Student: The target is a bacterial PadR-family transcription regulator: MKIENTKAQMRKGVLEYCILSILKDGEAYTSDILKTLKDAKMLVVEGTIYPLLTRLKNAGLLSYRWEESSSGPPRKYYELTETGRLFLKELNSTWSDLQKAVNIVTTTTPKK

The starting binder is a nanobody: QVQLVESGGGLVQPGGSLRLSCAASGFTISDYLMTWVRQAPGKGPEWIATISTKGEIAYDDSTKGRFTISRDNAKNTLYLQMTSLKPEDTALYYCAKIPLFISLYDEDDPGYRGPGTQVTVSS

The two are predicted to dock like this:
Amino acid sequence: MKIENTKAQMRKGVLEYCILSILKDGEAYTSDILKTLKDAKMLVVEGTIYPLLTRLKNAGLLSYRWEESSSGPPRKYYELTETGRLFLKELNSTWSDLQKAVNIVTTTTPKK
Amino acid sequence: QVQLVESGGGLVQPGGSLRLSCAASGFTISDYLMTWVRQAPGKGPEWIATISTKGEIAYDDSTKGRFTISRDNAKNTLYLQMTSLKPEDTALYYCAKIPLFISLYDEDDPGYRGPGTQVTVSS
Repeated sequence: MKIENTKAQMRKGVLEYCILSILKDGEAYTSDILKTLKDAKMLVVEGTIYPLLTRLKNAGLLSYRWEESSSGPPRKYYELTETGRLFLKELNSTWSDLQKAVNIVTTTTPKK
Repeated sequence: QVQLVESGGGLVQPGGSLRLSCAASGFTISDYLMTWVRQAPGKGPEWIATISTKGEIAYDDSTKGRFTISRDNAKNTLYLQMTSLKPEDTALYYCAKIPLFISLYDEDDPGYRGPGTQVTVSS
């Protein structure tokens, strides 16, 4: 496996978790999701994020509706489904457990 | 090895009730998020009820109050109790395991799902 493929797989799973977490507090346009990721230094372009949003919708984790715009074309407005909220709760627990385990192994030094 | 098998479908009149079963083998259902999905011909899938590893439940608004998901861990079986059935509930109903980090799976591999059981609501 090439290093670029490995980085892409790791980033994709993390991006899924981030997107669902952004939506937990309310609905968001794709542009809001991209802005939040950019502000956190996780730059993702629209060509990457739209396929992932579609994948999450097709899995039943989020839904969207079109919202009319006074000054442009209609925009997709995403929200978590109730299944998506349960899924995110499990992801939070799994991520927390993994993060703690990795931190213990990689940063803890045995004492004398 | 891993298998999900649904049963309990059939023909029922409007206003009627059915109880669907989903027997799992090769894995323990309480270790995963489990969901009931339905699909009518020519339509996309509709996620209708989900139960978490801790027993927390979510329902889609269209069936909320009429359908009840439950599981029996001793029998490794998932259930869907349907009441007040309507013609628009006619569909193939199947159960599925929802893998965490779903974006890492191929779209052609929808996870572990059964072949489904047909529910037809008609006079």

How does it sit?

Tutor: All structures and outcomes here are computed, not measured, and real binding may differ. Numbering is sequential, not an antibody scheme. The binder's CDR2 loop lies along the target helix bearing T83, L86, K89 and E90. CDR3 reaches from target F87 to E16 and R55, while framework W47 rests on target N58, A59 and G60.

Student: With the swaps T50N and P99A, does the binder become less sticky?

Tutor: Yes, it is predicted to be far less sticky, with no reliable pose. Binder T50 normally hydrogen-bonds to target T83 and packs against L86, while binder P99 grazes target F87. Asparagine may fit poorly, or losing proline may loosen CDR3.

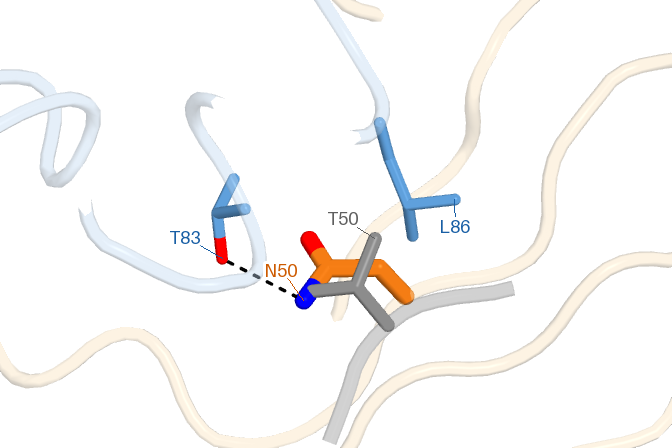
T50N near target T83 and L86, with the old side chain gray, the new orange and target residues blue. Dashes in these pictures mark polar contacts in a single prediction; the description keeps to bonds found in a majority of the models.

Student: What do I57V and F101L do to binding?

Tutor: Nothing, by prediction, so the start remains the running best. Either residue at 57 only brushes target L86. Leucine gives up F101's packing on target G13 and L91, suggesting those contacts are dispensable.

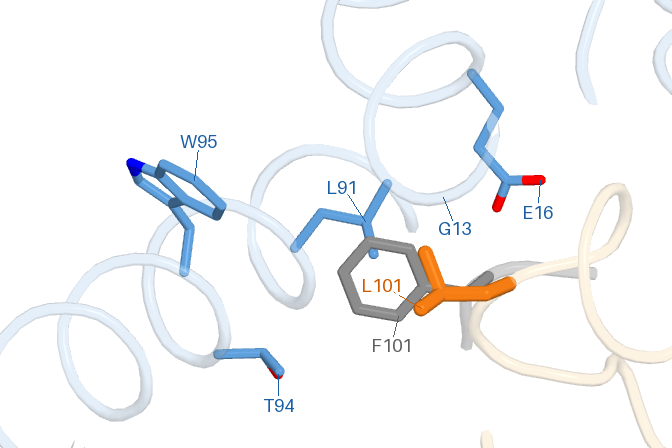
F101L near target G13, E16, L91, T94 and W95.

Student: Which binds more tightly, T53N with P99I or the running best?

Tutor: The running best, by a wide predicted margin. Binder T53 hydrogen-bonds to target E90, whereas the variant cannot be placed confidently. Disturbing that bond or removing the proline could be responsible.

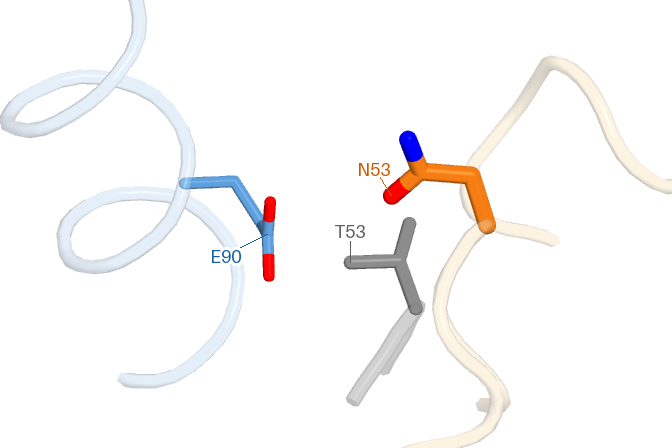
T53N beside target E90.

Student: Do L33F, S52R and I102P make it less sticky?

Tutor: Yes, much less in the prediction, which finds no convincing pose. Binder L33 normally packs on target L86, F87 and E90, with binder S52 nearby, so larger residues may crowd that helix. Proline also lacks a backbone NH, which could upset I102's backbone bonding with target E16 and R55.

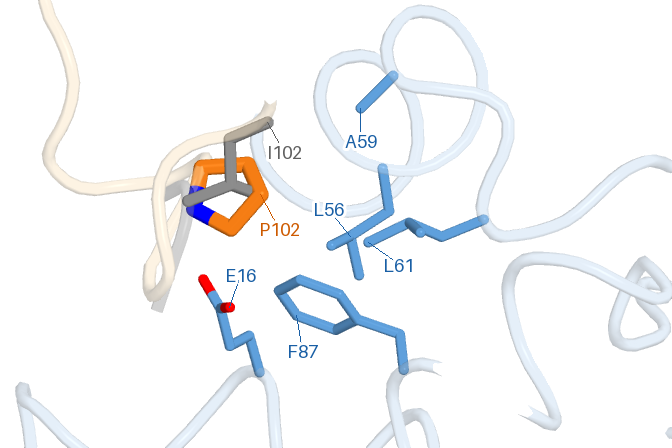
I102P near target E16, L56, A59, L61 and F87.

Student: What verdict describes T53E, F101P and L104H?

Tutor: Decline, predicted to be large, with no dependable pose. Glutamate may repel target E90, T53's partner. Proline may break F101's backbone bond to target E16, and histidine may not match L104's fit against target Q9 and G13.

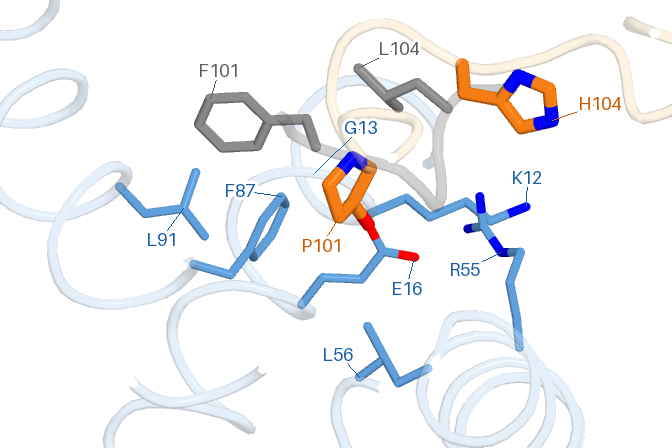
F101P and L104H near target K12, G13, E16, R55 and F87.

Student: How does S103Y with Y105A compare with the running best?

Tutor: They look equivalent in predicted binding, so neither swap stays. Tyrosine loses serine's side-chain bonds to target K12 and E16 but keeps the backbone bond to E16. Alanine loses touch with target R55, though binder I102 gains packing there, perhaps compensating.

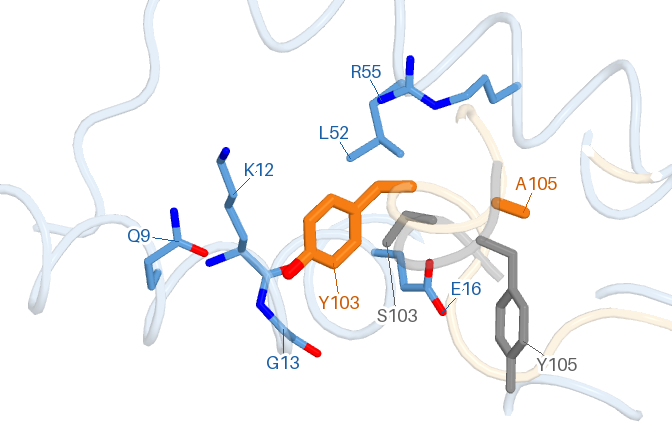
S103Y and Y105A near target K12, E16 and R55.

Student: Is the variant with E56W and P99V less sticky?

Tutor: Yes, it is expected to be far less sticky, and its pose is uncertain. Tryptophan cannot form E56's salt bridge to target K89. Binder P99 changes again too, but never alone, so its role remains a suspicion.

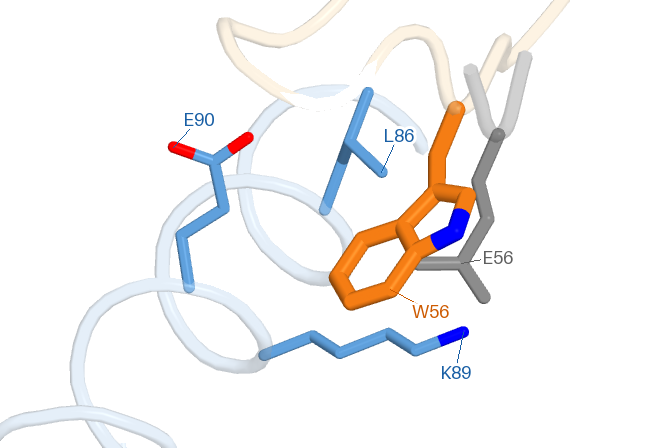
E56W near target L86, K89 and E90.

Student: Describe the consequence of I98Y and L104V.

Tutor: Improvement, as predicted, making this the running best. Binder I98 packs only on target F87. Tyrosine also reaches target A59, L61 and T83 and hydrogen-bonds to A59's backbone, while V104 merely grazes target Q9. A ring filling a largely nonpolar patch, anchored by its hydroxyl, is a plausible explanation, though neither swap is isolated.

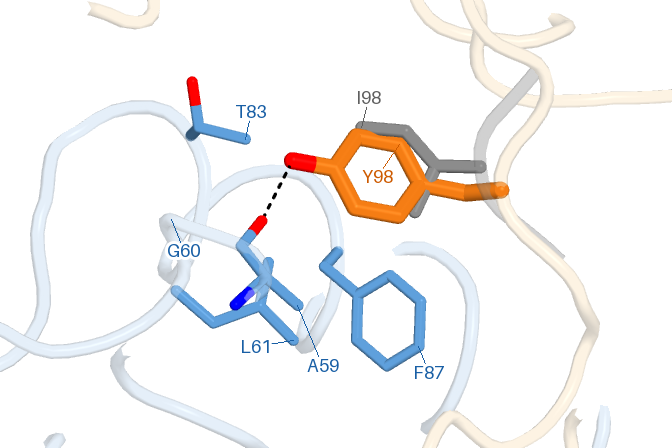
I98Y near target A59, G60, L61, T83 and F87.

Student: Which holds tighter, the running best or the variant with I57K, A58K and I102N?

Tutor: The running best is predicted to, by far. K58 gains a salt bridge to target E82, but K57 and N102 make no lasting contact. Binder I102 covers target L56, A59, L61 and F87, so polar asparagine probably sacrifices valuable hydrophobic packing.

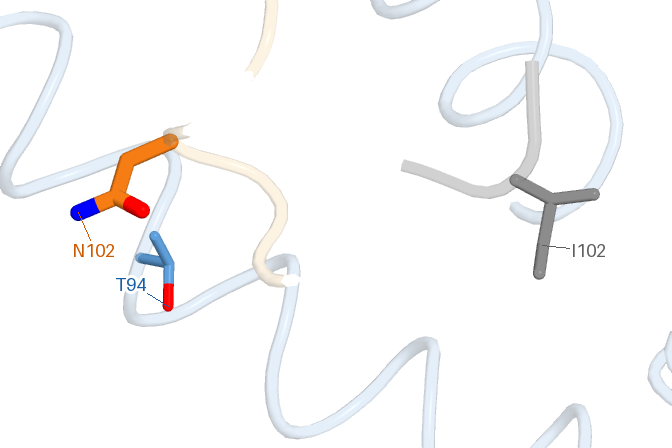
I102N with target T94, the old binder overlaid on the new pose.

Student: Do P110L and G111V make the binder less sticky?

Tutor: No, it is predicted to become stickier, and both carry forward. Neither old residue touches the target steadily. Leucine now rests on target R55 and A59, and valine brushes A59. Added nonpolar contact may help, as may reshaping the loop, since contacts elsewhere shift too.

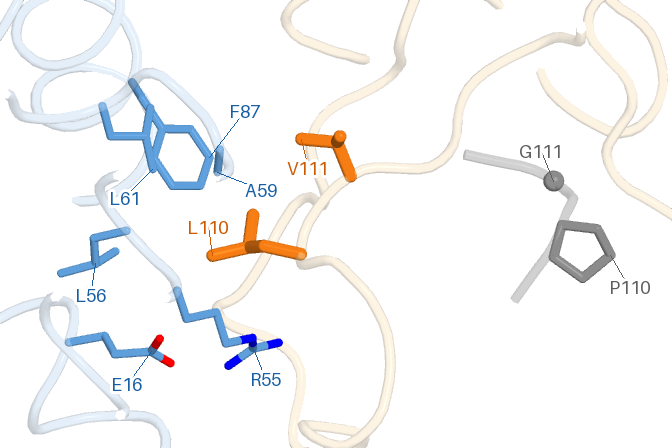
P110L and G111V near target R55, L56 and A59, the old binder overlaid on the new pose.

Student: A verdict on T50H with A58Y?

Tutor: Decline, and a steep one in the prediction. Yet histidine still hydrogen-bonds to target T83, and tyrosine keeps alanine's contacts with target E82 and L86. The contacts do not explain this result.

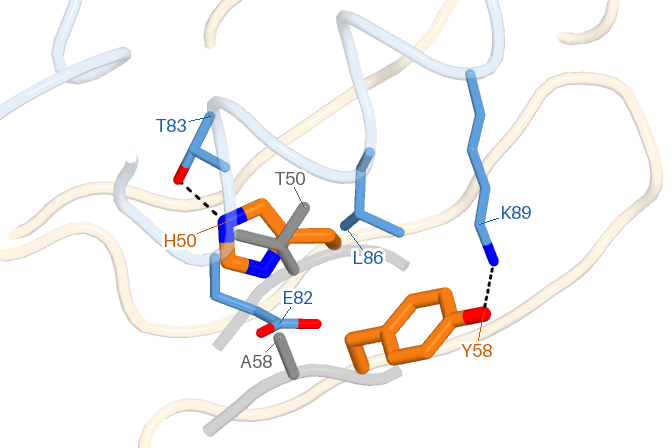
T50H and A58Y near target E82, T83, L86 and K89.

Student: Which binds better, F101D with V111Y or the running best?

Tutor: Neither; the predictions are about level, and the running best stays. Aspartate touches target T94 as phenylalanine does, and tyrosine settles against target A59. Binder Y105 gains packing while binder D106 loses a salt bridge to target K12, possibly an even trade.

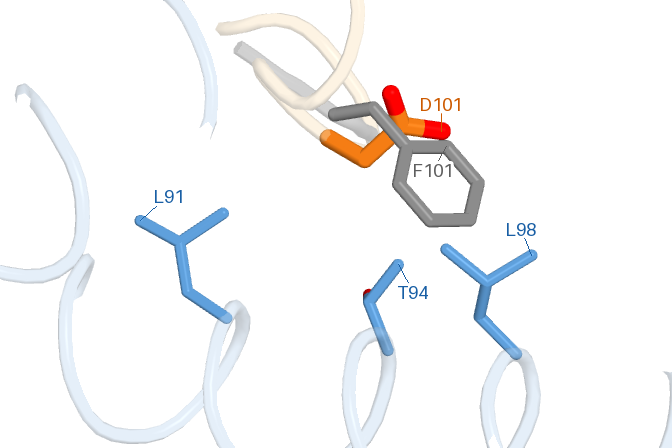
F101D near target L91, T94 and L98.

Student: With T53S, L100R and V104D, is it less sticky?

Tutor: No, it is modelled as stickier and becomes the running best. Serine keeps the hydrogen bonds to target E90. R100 makes a backbone bond to target T94, which leucine only skims. Unlike valine, D104 packs on target M10 and bonds to G13's backbone. Aspartate often suits backbone NH groups near a helix's start, but the credit cannot be divided.

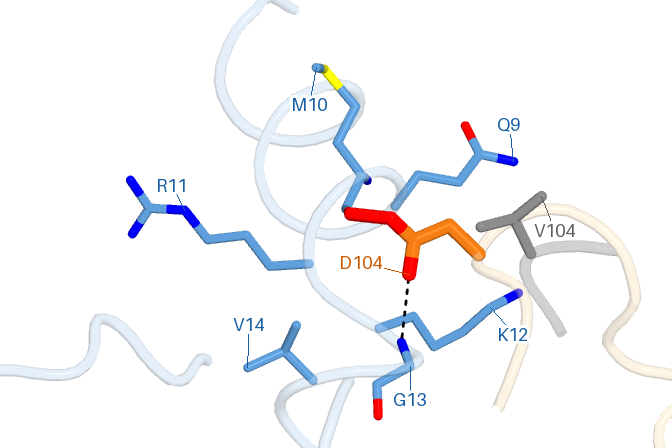
V104D beside target residues Q9 through V14.

Student: Sum up T50Y and S53K.

Tutor: Decline, a large predicted one, leaving no trustworthy pose. The old small hydroxyl residues bond to target T83 and E90. Lysine's charge should suit E90, so excess bulk at either position is a reasonable guess.

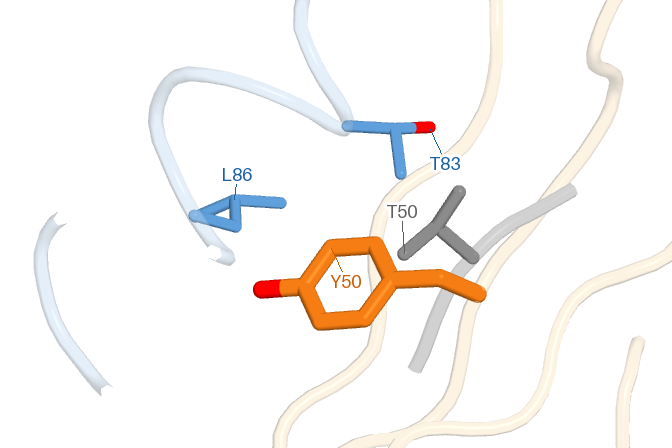
T50Y near target T83 and L86.

Student: Does F101Y with D104E bind more tightly than the running best?

Tutor: They are predicted to be equivalent, so neither swap is kept. F101 now lies against target Y17, L91, T94 and W95, of which tyrosine retains only T94. Glutamate bonds to the backbone of target K12 instead of G13, suggesting either acid can serve.

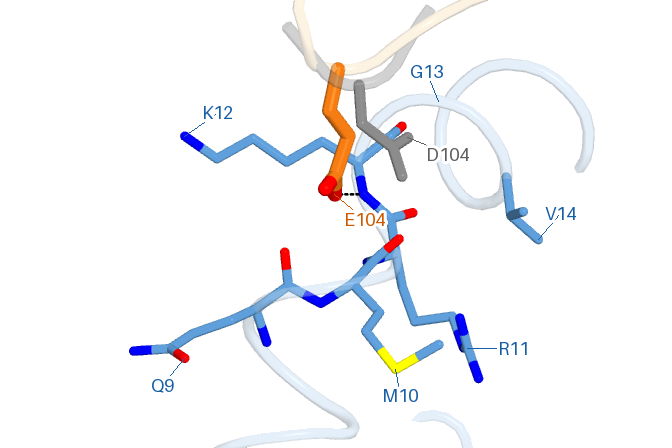
D104E beside target residues Q9 through V14.

Student: Do T35Y and E56V reduce stickiness?

Tutor: Yes, sharply, the prediction says. Tyrosine loses T35's faint contact with target T83. Valine still packs on target L86 but forfeits the K89 salt bridge, a plausible cost. Binder D104 also loses its bond to target G13.

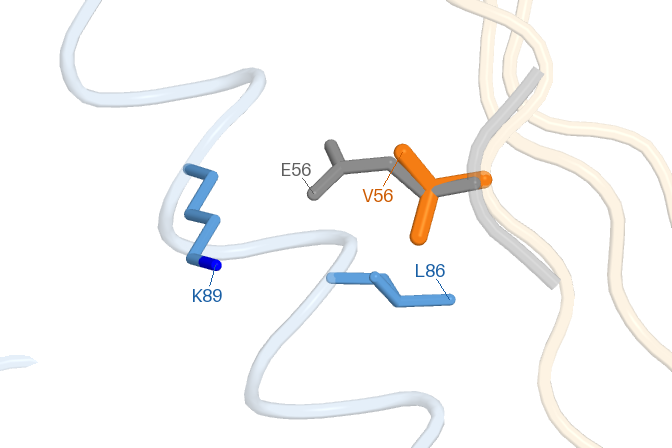
E56V near target L86 and K89.

Student: What is the effect of I57F and D106Y?

Tutor: None, as computed, so the running best stands. Binder position 57 still only grazes target L86. Tyrosine trades D106's backbone bond to target R55 for a light touch on Q9, so that bond seems expendable.

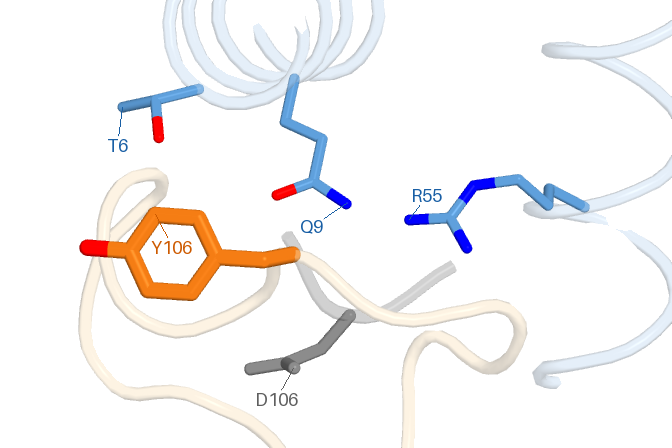
D106Y near target T6, Q9 and R55.

Student: Which is tighter, Y98H with L110V or the running best?

Tutor: The running best, with a large predicted lead. Histidine keeps target F87 but loses tyrosine's hydrogen bond and its packing on A59, L61 and T83. Valine still touches target A59, so suspicion falls on the shorter ring, without proof.

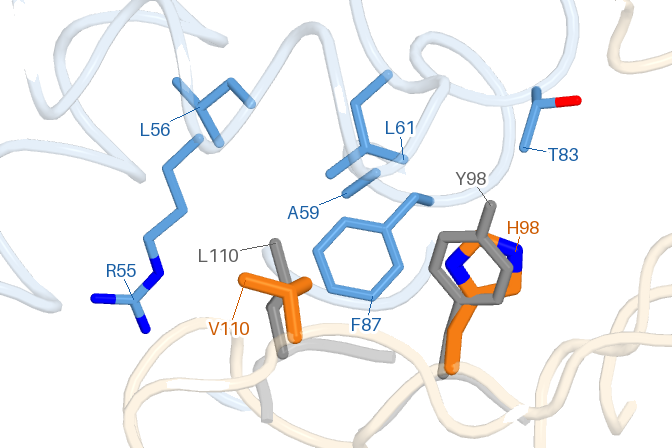
Y98H and L110V near target R55, A59, L61, T83 and F87.

Student: Is the binder less sticky with L33K, K54Y and Y98T?

Tutor: Yes, far less by prediction, with no credible pose. Lysine puts charge where L33 meets target L86 and F87, and threonine lacks Y98's reach. Either seems a likelier cause than replacing K54, which hardly contacts target E90.

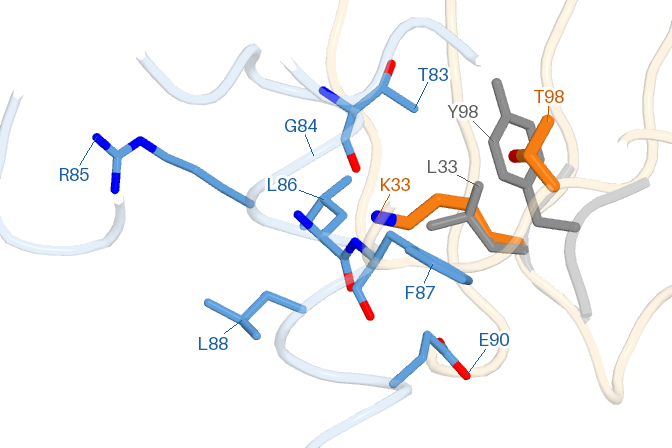
L33K and Y98T near target T83, L86, F87 and E90, the variant overlaid on the earlier design's pose.

Student: Which design is best overall?

Tutor: The one carrying T53S, I98Y, L100R, V104D, P110L and G111V. It is predicted to bind far better than the start, with a confidently modelled interface.

Its sequence is: QVQLVESGGGLVQPGGSLRLSCAASGFTISDYLMTWVRQAPGKGPEWIATISSKGEIAYDDSTKGRFTISRDNAKNTLYLQMTSLKPEDTALYYCAKYPRFISDYDEDDLVYRGPGTQVTVSS

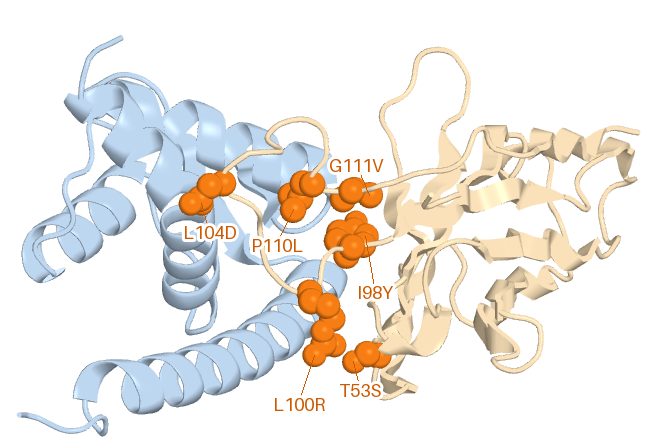
The final complex, with the target pale blue, the binder pale orange and side chains that differ from the start as orange spheres.

Student: What does this target want from a binder?

Tutor: The predictions favor nonpolar cover around target A59, L61, L86 and F87, supplied by binder L33, W47, I102 and L110, with a tyrosine at 98 that also bonds to the target backbone. Around that core, they favor threonine at binder position 50 for target T83, a small hydroxyl residue at 53 for target E90, glutamate at 56 for target K89, and an acid at 104 for the target backbone near G13.

Binder 101 tolerates several side chains, and 57 accepts other hydrophobic ones. The predictions discourage bulk at binder 50 and 53, shorter residues at 98, losing the acid at 56, replacing P99 or I102, and proline at 101. Because every variant combines swaps, each of these preferences is an inference.